Tuning a helical minibinder against a Solirubrobacter methyltransferase

A lone arginine sits among aspartates and glutamates at this site on a methyltransferase family protein from Solirubrobacter, with a few hydrophobic residues nearby. All structures and binding changes described here came from computation, and none was measured at the bench.

Target: MSAKRLCDVGKDKEGLSPFILGVMDDGAIQALRDLYSDLEIDGRVLDLGGHGYEHFEVPPDALVVLDGDESARLPYADAEFDDVVLLLGPPQKKPKQRLEDVARVLKPGGHLVCSFVGGADDAGRVRKLRQYFDGSPWFSGAESDLRTSLTGSGDRLWAVWATRRP

Starting 84-residue binder: MKKKVKETKKKLKELKEEHEEEFDKKAKELAEKGLLNSEEFNKVLDELIDEILEKNPDINPKHAYFFFRWKFLFKVKKYYKELQ

The two are predicted to dock like this:
């Protein structure tokens, strides 16, 4: 009942994604909405593995959602997007290759925000993402945070983000 | 340009606080009826947002819609669970 009706509610105004998602709890979704607002994610945004406009308190001007694509090269032009958001599923086999192509499609000065829902034992995954960004020729200013650890929920939102170099 | 997300969010939060009682009342009414279908939800939501936009013509209707849709849906779900 509710999950299907939630997906149907208010969808398709101006080409919005129909998925508000039952895969994240409401607290994790709100934490993600707060993070994107804090980072001022807006403009033309690429949403990799995300679930559409419901993850934004203030929707970006244009949202392009690509879900399930594991292609070596994203089907977008160089510097097409103002920001890129990447909601990670299970650990990827070759995350470096995907992140390098994200750098290609992301405008200089834009944010790449990587996030995932996981437990407290996911710090190693955050560390690996930080190591990639810290050594990257394409990204700078890496930061990480555990956004929902103080809520008492079973699930927590981990995030690592960085800025595309000039 | 990505200049006003925080400013827009702040304004929408202020409007949410100003209209909190009306949103709560309508969400409780929908939950009590057991009406979680998209037609009645959207009708009630649109009426609430239209009143706000009439008094605040500087607000982007798309921003208001997606901000209040999430908040209103959350309230309806909350009251619906409390009635179970």
């Amino acid at each position: 009942m509710s999950a299907k009706r939630l997906c149907d509610v208010g969808k398709d105004k101006e080409g919005l994604s129909p998925f508000i998602l039952g895969v994240m709890d409401d607290g994790a979704i709100q934490a993600l909405r707060d993070l994107y607002s804090d980072l001022e994610i807006d403009g033309r945004v690429l949403d990799l593995g995300g679930h559409g406009y419901e993850h934004f308190e203030v929707p970006p001007d244009a949202l392009v959602v690509l879900d399930g694509d594991e292609s070596a090269r994203l089907p977008y032009a160089d510097a097409e997007f103002d920001d890129v958001v990447l909601l990670l599923g299970p650990p990827q086999k070759k995350p470096k290759q995907r992140l390098e192509d994200v750098a290609r499609v992301l405008k200089p000065g834009g944010h790449l925000v990587c996030s995932f829902v996981g437990g407290a034992d996911d710090a190693g995954r955050v560390r690996k993402l930080r190591q990639y960004f810290d050594g990257s020729p394409w990204f700078s200013g890496a930061e990480s945070d555990l956004r929902t650890s103080l809520t008492g929920s079973g699930d927590r939102l981990w995030a690592v983000w960085a800025t595309r170099r000039p | 340009m990505k200049k006003k997300v925080k400013e827009t969010k702040k304004k929408l939060k202020e409007l949410k606080e100003e209209h909190e009682e009306e949103f709560d009342k309508k969400a409780k009414e929908l939950a009590e009826k057991g009406l979680l279908n998209s037609e009645e939800f959207n009708k009630v939501l649109d009426e609430l947002i239209d009143e706000i936009l009439e008094k605040n013509p500087d607000i982007n209707p798309k921003h208001a819609y997606f901000f209040f849709r999430w908040k209103f849906l959350f309230k309806v779900k909350k009251y619906y669970k409390e009635l179970q």

The binder began with its first and third helices against the target. Each variant was compared with the parent sequence, meaning the best design up to that point.

R69Y was predicted to bind far worse. The binder's Arg69, on helix 3, had formed a salt bridge with the target's Glu54. Tyrosine cannot supply that charge, which may explain the drop, but the variant had no reliable pose to inspect.

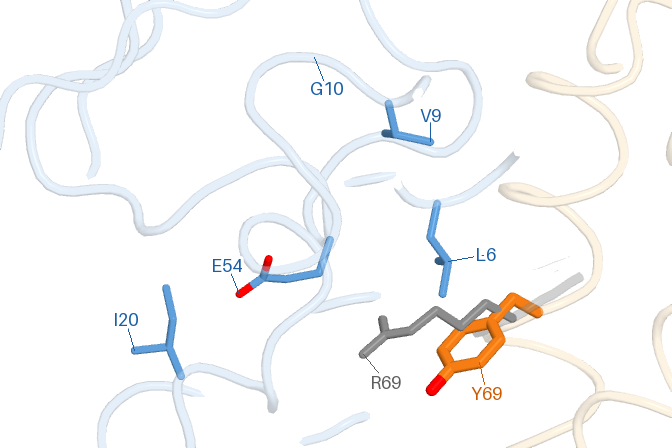
R69Y near the target's Glu54 and Ile20, with the old side chain gray, the new one orange and target residues blue. Dashes in these pictures mark polar contacts in a single prediction; only those that persist from model to model count as bonds in the text.

K6N came out far behind in the prediction. On binder helix 1, Lys6 had hydrogen-bonded to the backbone of the target's Asp38 and paired with Glu40. Asparagine is shorter and neutral, probably a poor match for this acidic stretch, though the model could not place the variant with confidence.

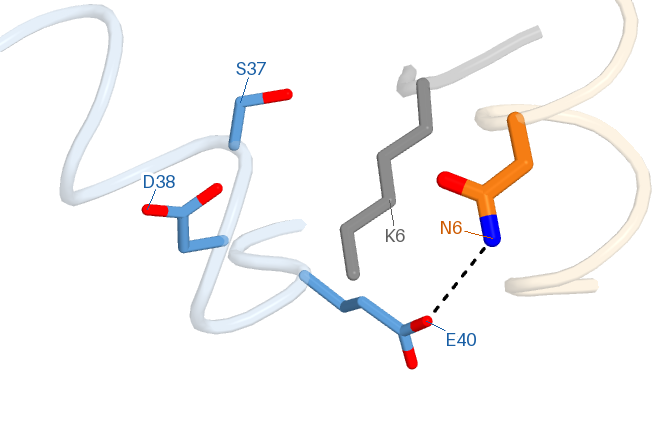
K6N with the target's Ser37, Asp38 and Glu40.

V5K was expected to hurt badly. The neighboring Val5 had nestled against the target's Ser37, Glu40, Asp42 and Val58. The variant's placement was uncertain, but a long, charged side chain may simply not fit there, even with acids close by.

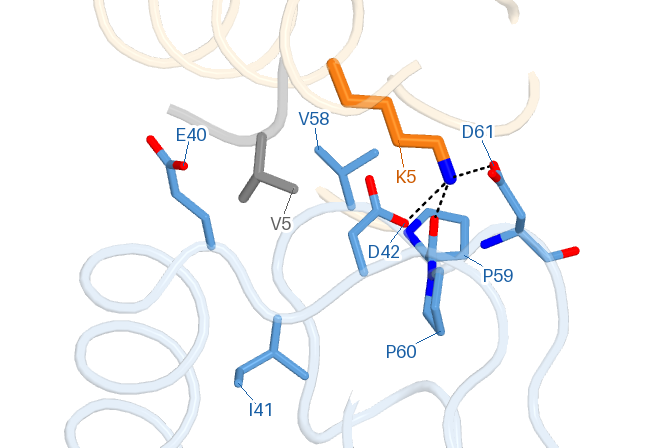
V5K among the target's Glu40, Asp42 and Val58.

K71H was superior by the score. Lys71 on binder helix 3 had bonded to the target's Gln30 and Glu57, but its positive charge lay close to Arg33, that lone arginine. The pose shifted, and histidine kept only a hydrogen bond to Glu57. Since histidine is mostly neutral, relief of the repulsion plausibly outweighed the lost salt bridge. The swap entered the parent sequence.

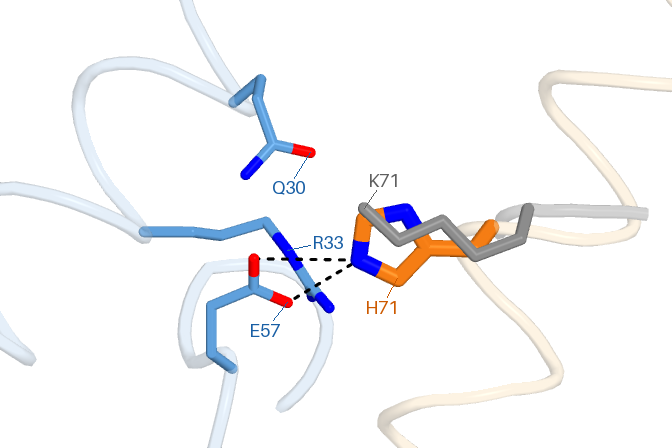
K71H with the target's Gln30, Arg33 and Glu57.

L73A was predicted to bind better and was also kept. Leu73, on the same helix, had made no consistent target contact, whereas alanine rested against the target's Pro18 and Phe19. The binder repositioned, bringing its Leu36, Asn37 and Phe41 onto Phe19 too. Trimming the side chain apparently made room for several residues to gather around that ring.

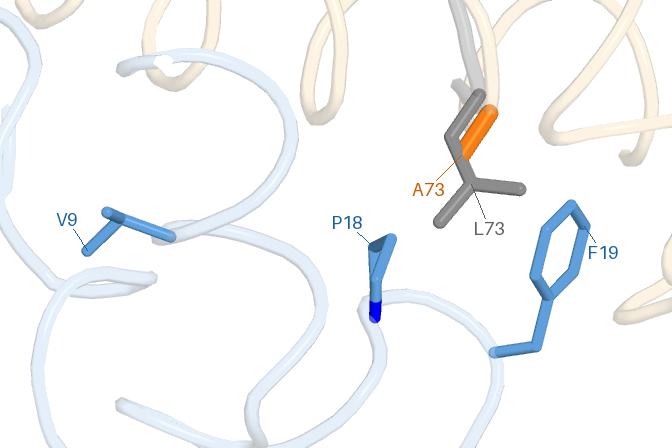
L73A beside the target's Pro18 and Phe19.

F41L was far inferior by the score. Phe41 on binder helix 2 had touched the target's Phe19, and leucine did not hold that contact. The pose moved, the binder's Leu36 and Asn37 left Phe19, and Asn37 lost a hydrogen bond to the target's Ser17. The larger aromatic side chain seemed to support the whole cluster.

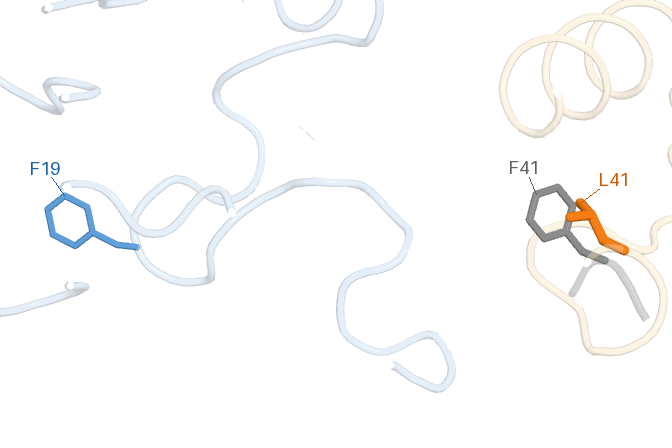
F41L and the target's Phe19.

A73E came out well behind, a large predicted loss. Glutamate gave up alanine's packing against the target's Pro18 and Phe19, and the binder's Leu36 and Asn37 disengaged as well. Considering leucine, alanine and glutamate together, this position appeared to need a small side chain, with charge a likely extra penalty beside a hydrophobic patch.

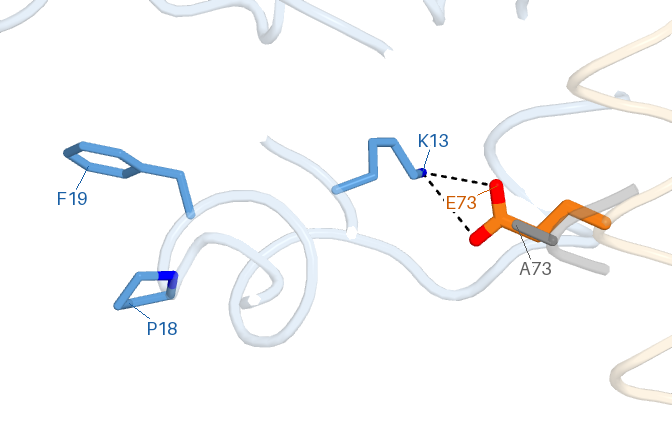
A73E near the target's Lys13, Pro18 and Phe19.

Y65R was predicted to bind worse. Tyr65 on binder helix 3 had lain against the target's Gly10, while arginine formed a salt bridge with Asp12. Meanwhile the binder's Asn37 lost Ser17 and Phe19, and its Lys62 lost a hydrogen bond to Tyr53. The new ion pair apparently did not cover those costs.

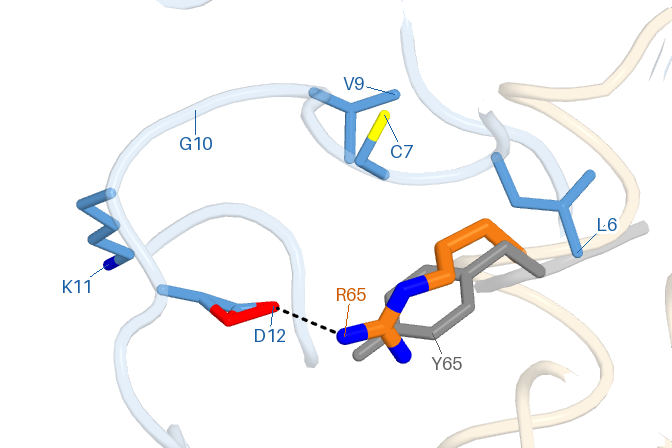
Y65R with the target's Gly10 and Asp12.

K9Y was expected to hurt severely. Lys9 on binder helix 1 had paired with the target's Asp34 and leaned on Ser37 and Glu57. No dependable pose emerged, so I could only infer that a rigid, neutral ring was a poor substitute for a flexible cation between two acids.

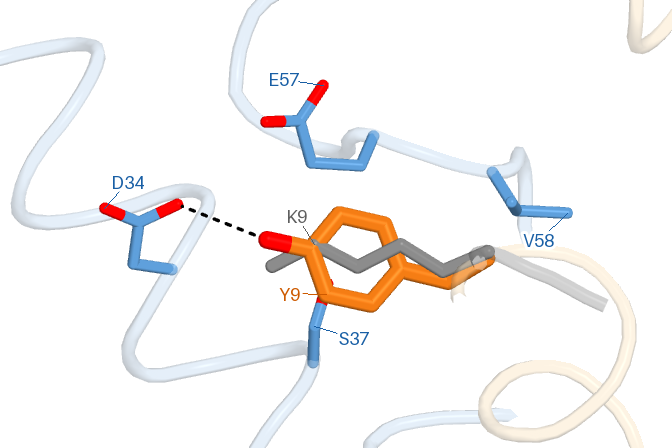
K9Y among the target's Asp34, Ser37 and Glu57.

K3E was predicted to bind much worse. Lys3, in the binder's opening loop, had made a backbone hydrogen bond to the target's Asp42. Glutamate could make that bond in principle, so repulsion from the acidic surface was the likelier cause, though the variant's pose was too uncertain to check.

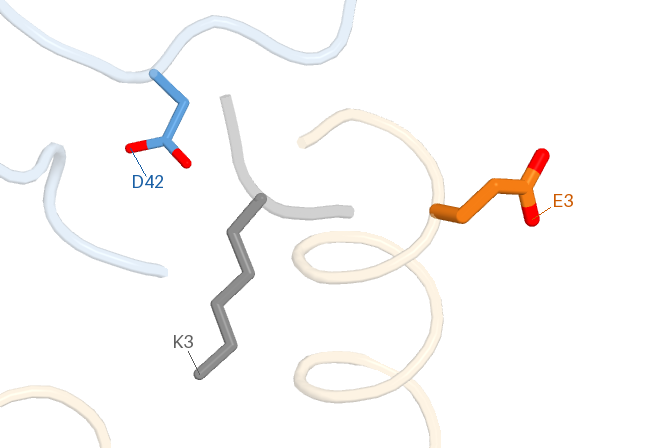
K3E laid onto the parent sequence's pose, beside the target's Asp42.

K4R + F74I came out ahead in the prediction. On binder helix 1, Lys4 had only grazed the target's Glu40. Arginine made a backbone hydrogen bond there and salt bridges with Asp42 and Asp61, while the binder's Lys2 and Lys3 let go of Asp42. On helix 3, Ile74 touched the target's Asp26 as Phe74 had. Arginine's broad charged group suits a pair of carboxylates, but neither swap was tested alone, so the credit could not be divided. Both were carried forward.

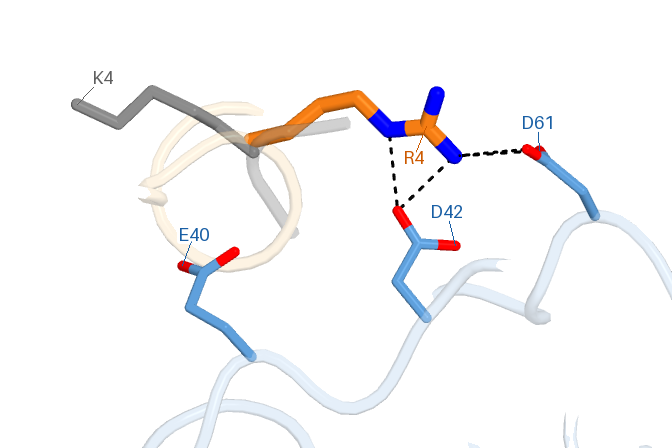
K4R with the target's Glu40, Asp42 and Asp61.

K33E left predicted binding about the same, and the parent sequence stood. Neither side chain at this spot on binder helix 1 had a lasting target contact, which probably explains why a charge reversal was tolerated. The binder's Asn37 lost its bond to Ser17 at no evident cost.

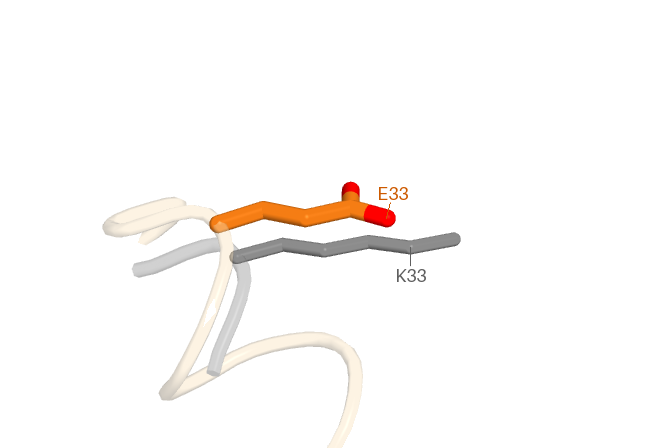
K33E, with no target residue close enough to be drawn.

Y80F was roughly level by the score and was not adopted. Neither ring at this position on binder helix 3 engaged the target consistently, so the hydroxyl seemed dispensable. The binder's Tyr65 picked up a contact with the target's Cys7, without apparent benefit.

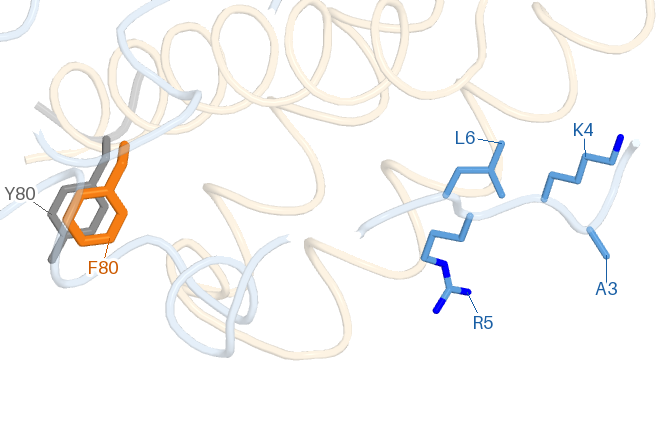
Y80F with the target's Lys4, Arg5 and Leu6.

V5F fell far behind in the prediction. Phenylalanine still touched the target's Ser37, Glu40 and Val58, but lost valine's Asp42 contact and backbone bond to Glu40. The pose shifted, and the binder's Arg4 lost its hydrogen bond and both salt bridges, although Lys6 regained a salt bridge with Glu40. Together with V5K, this suggested that size was the constraint at position 5.

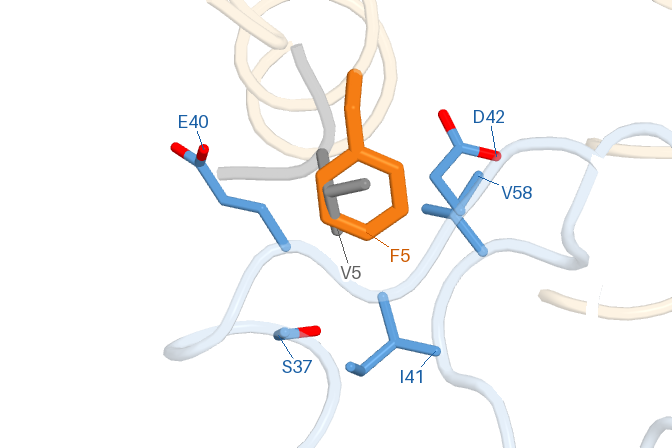
V5F among the target's Ser37, Glu40, Asp42 and Val58.

N37A made little predicted difference and was not kept. Asn37, in a binder loop, had bonded to the target's Ser17 and touched Phe19, whereas alanine settled against Ile20. Either the new packing compensated or the old contacts contributed little.

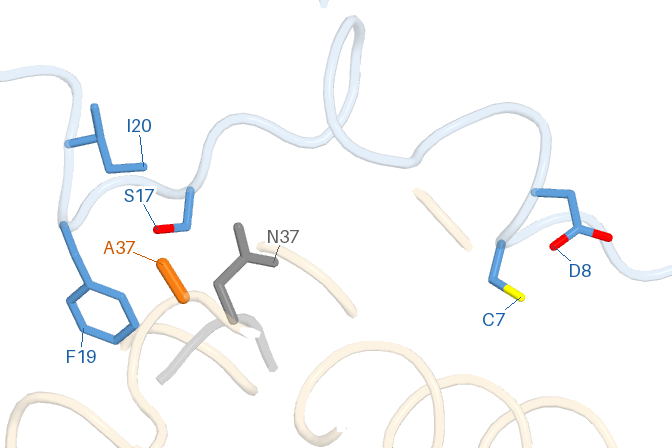
N37A near the target's Ser17, Phe19 and Ile20.

The best design overall carried K4R + K71H + L73A + F74I. It had a confidently modelled interface and was predicted to bind far better than the start.

Final binder: MKKRVKETKKKLKELKEEHEEEFDKKAKELAEKGLLNSEEFNKVLDELIDEILEKNPDINPKHAYFFFRWHFAIKVKKYYKELQ

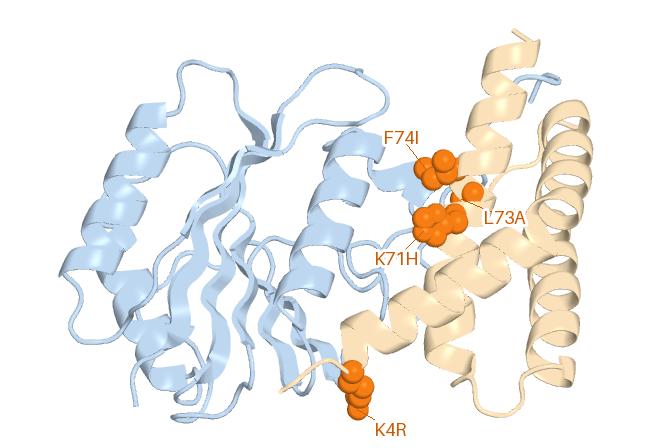
The final complex, with the target pale blue, the binder pale orange and the side chains changed from the start as orange spheres.

Against the target's acidic stretch, the predictions favored positive side chains at binder positions 3, 4, 6 and 9, with a compact valine at 5. They also preferred Arg69 and Tyr65 to the alternatives tried, and a mostly neutral histidine at 71, near the target's Arg33. Around the target's Phe19, they favored a small Ala73 and an aromatic Phe41, joined by Leu36. The binder's Phe66, against Tyr53 and Pro59, and Trp70, across Pro18, Asp26, Ile29 and Arg33, supplied further packing but were never varied.

Binder positions 33, 37 and 80 tolerated their swaps. The predictions argued against bulk at 5 or 73, against an acid at 3 or 73, and against a lysine close to the target's lone arginine.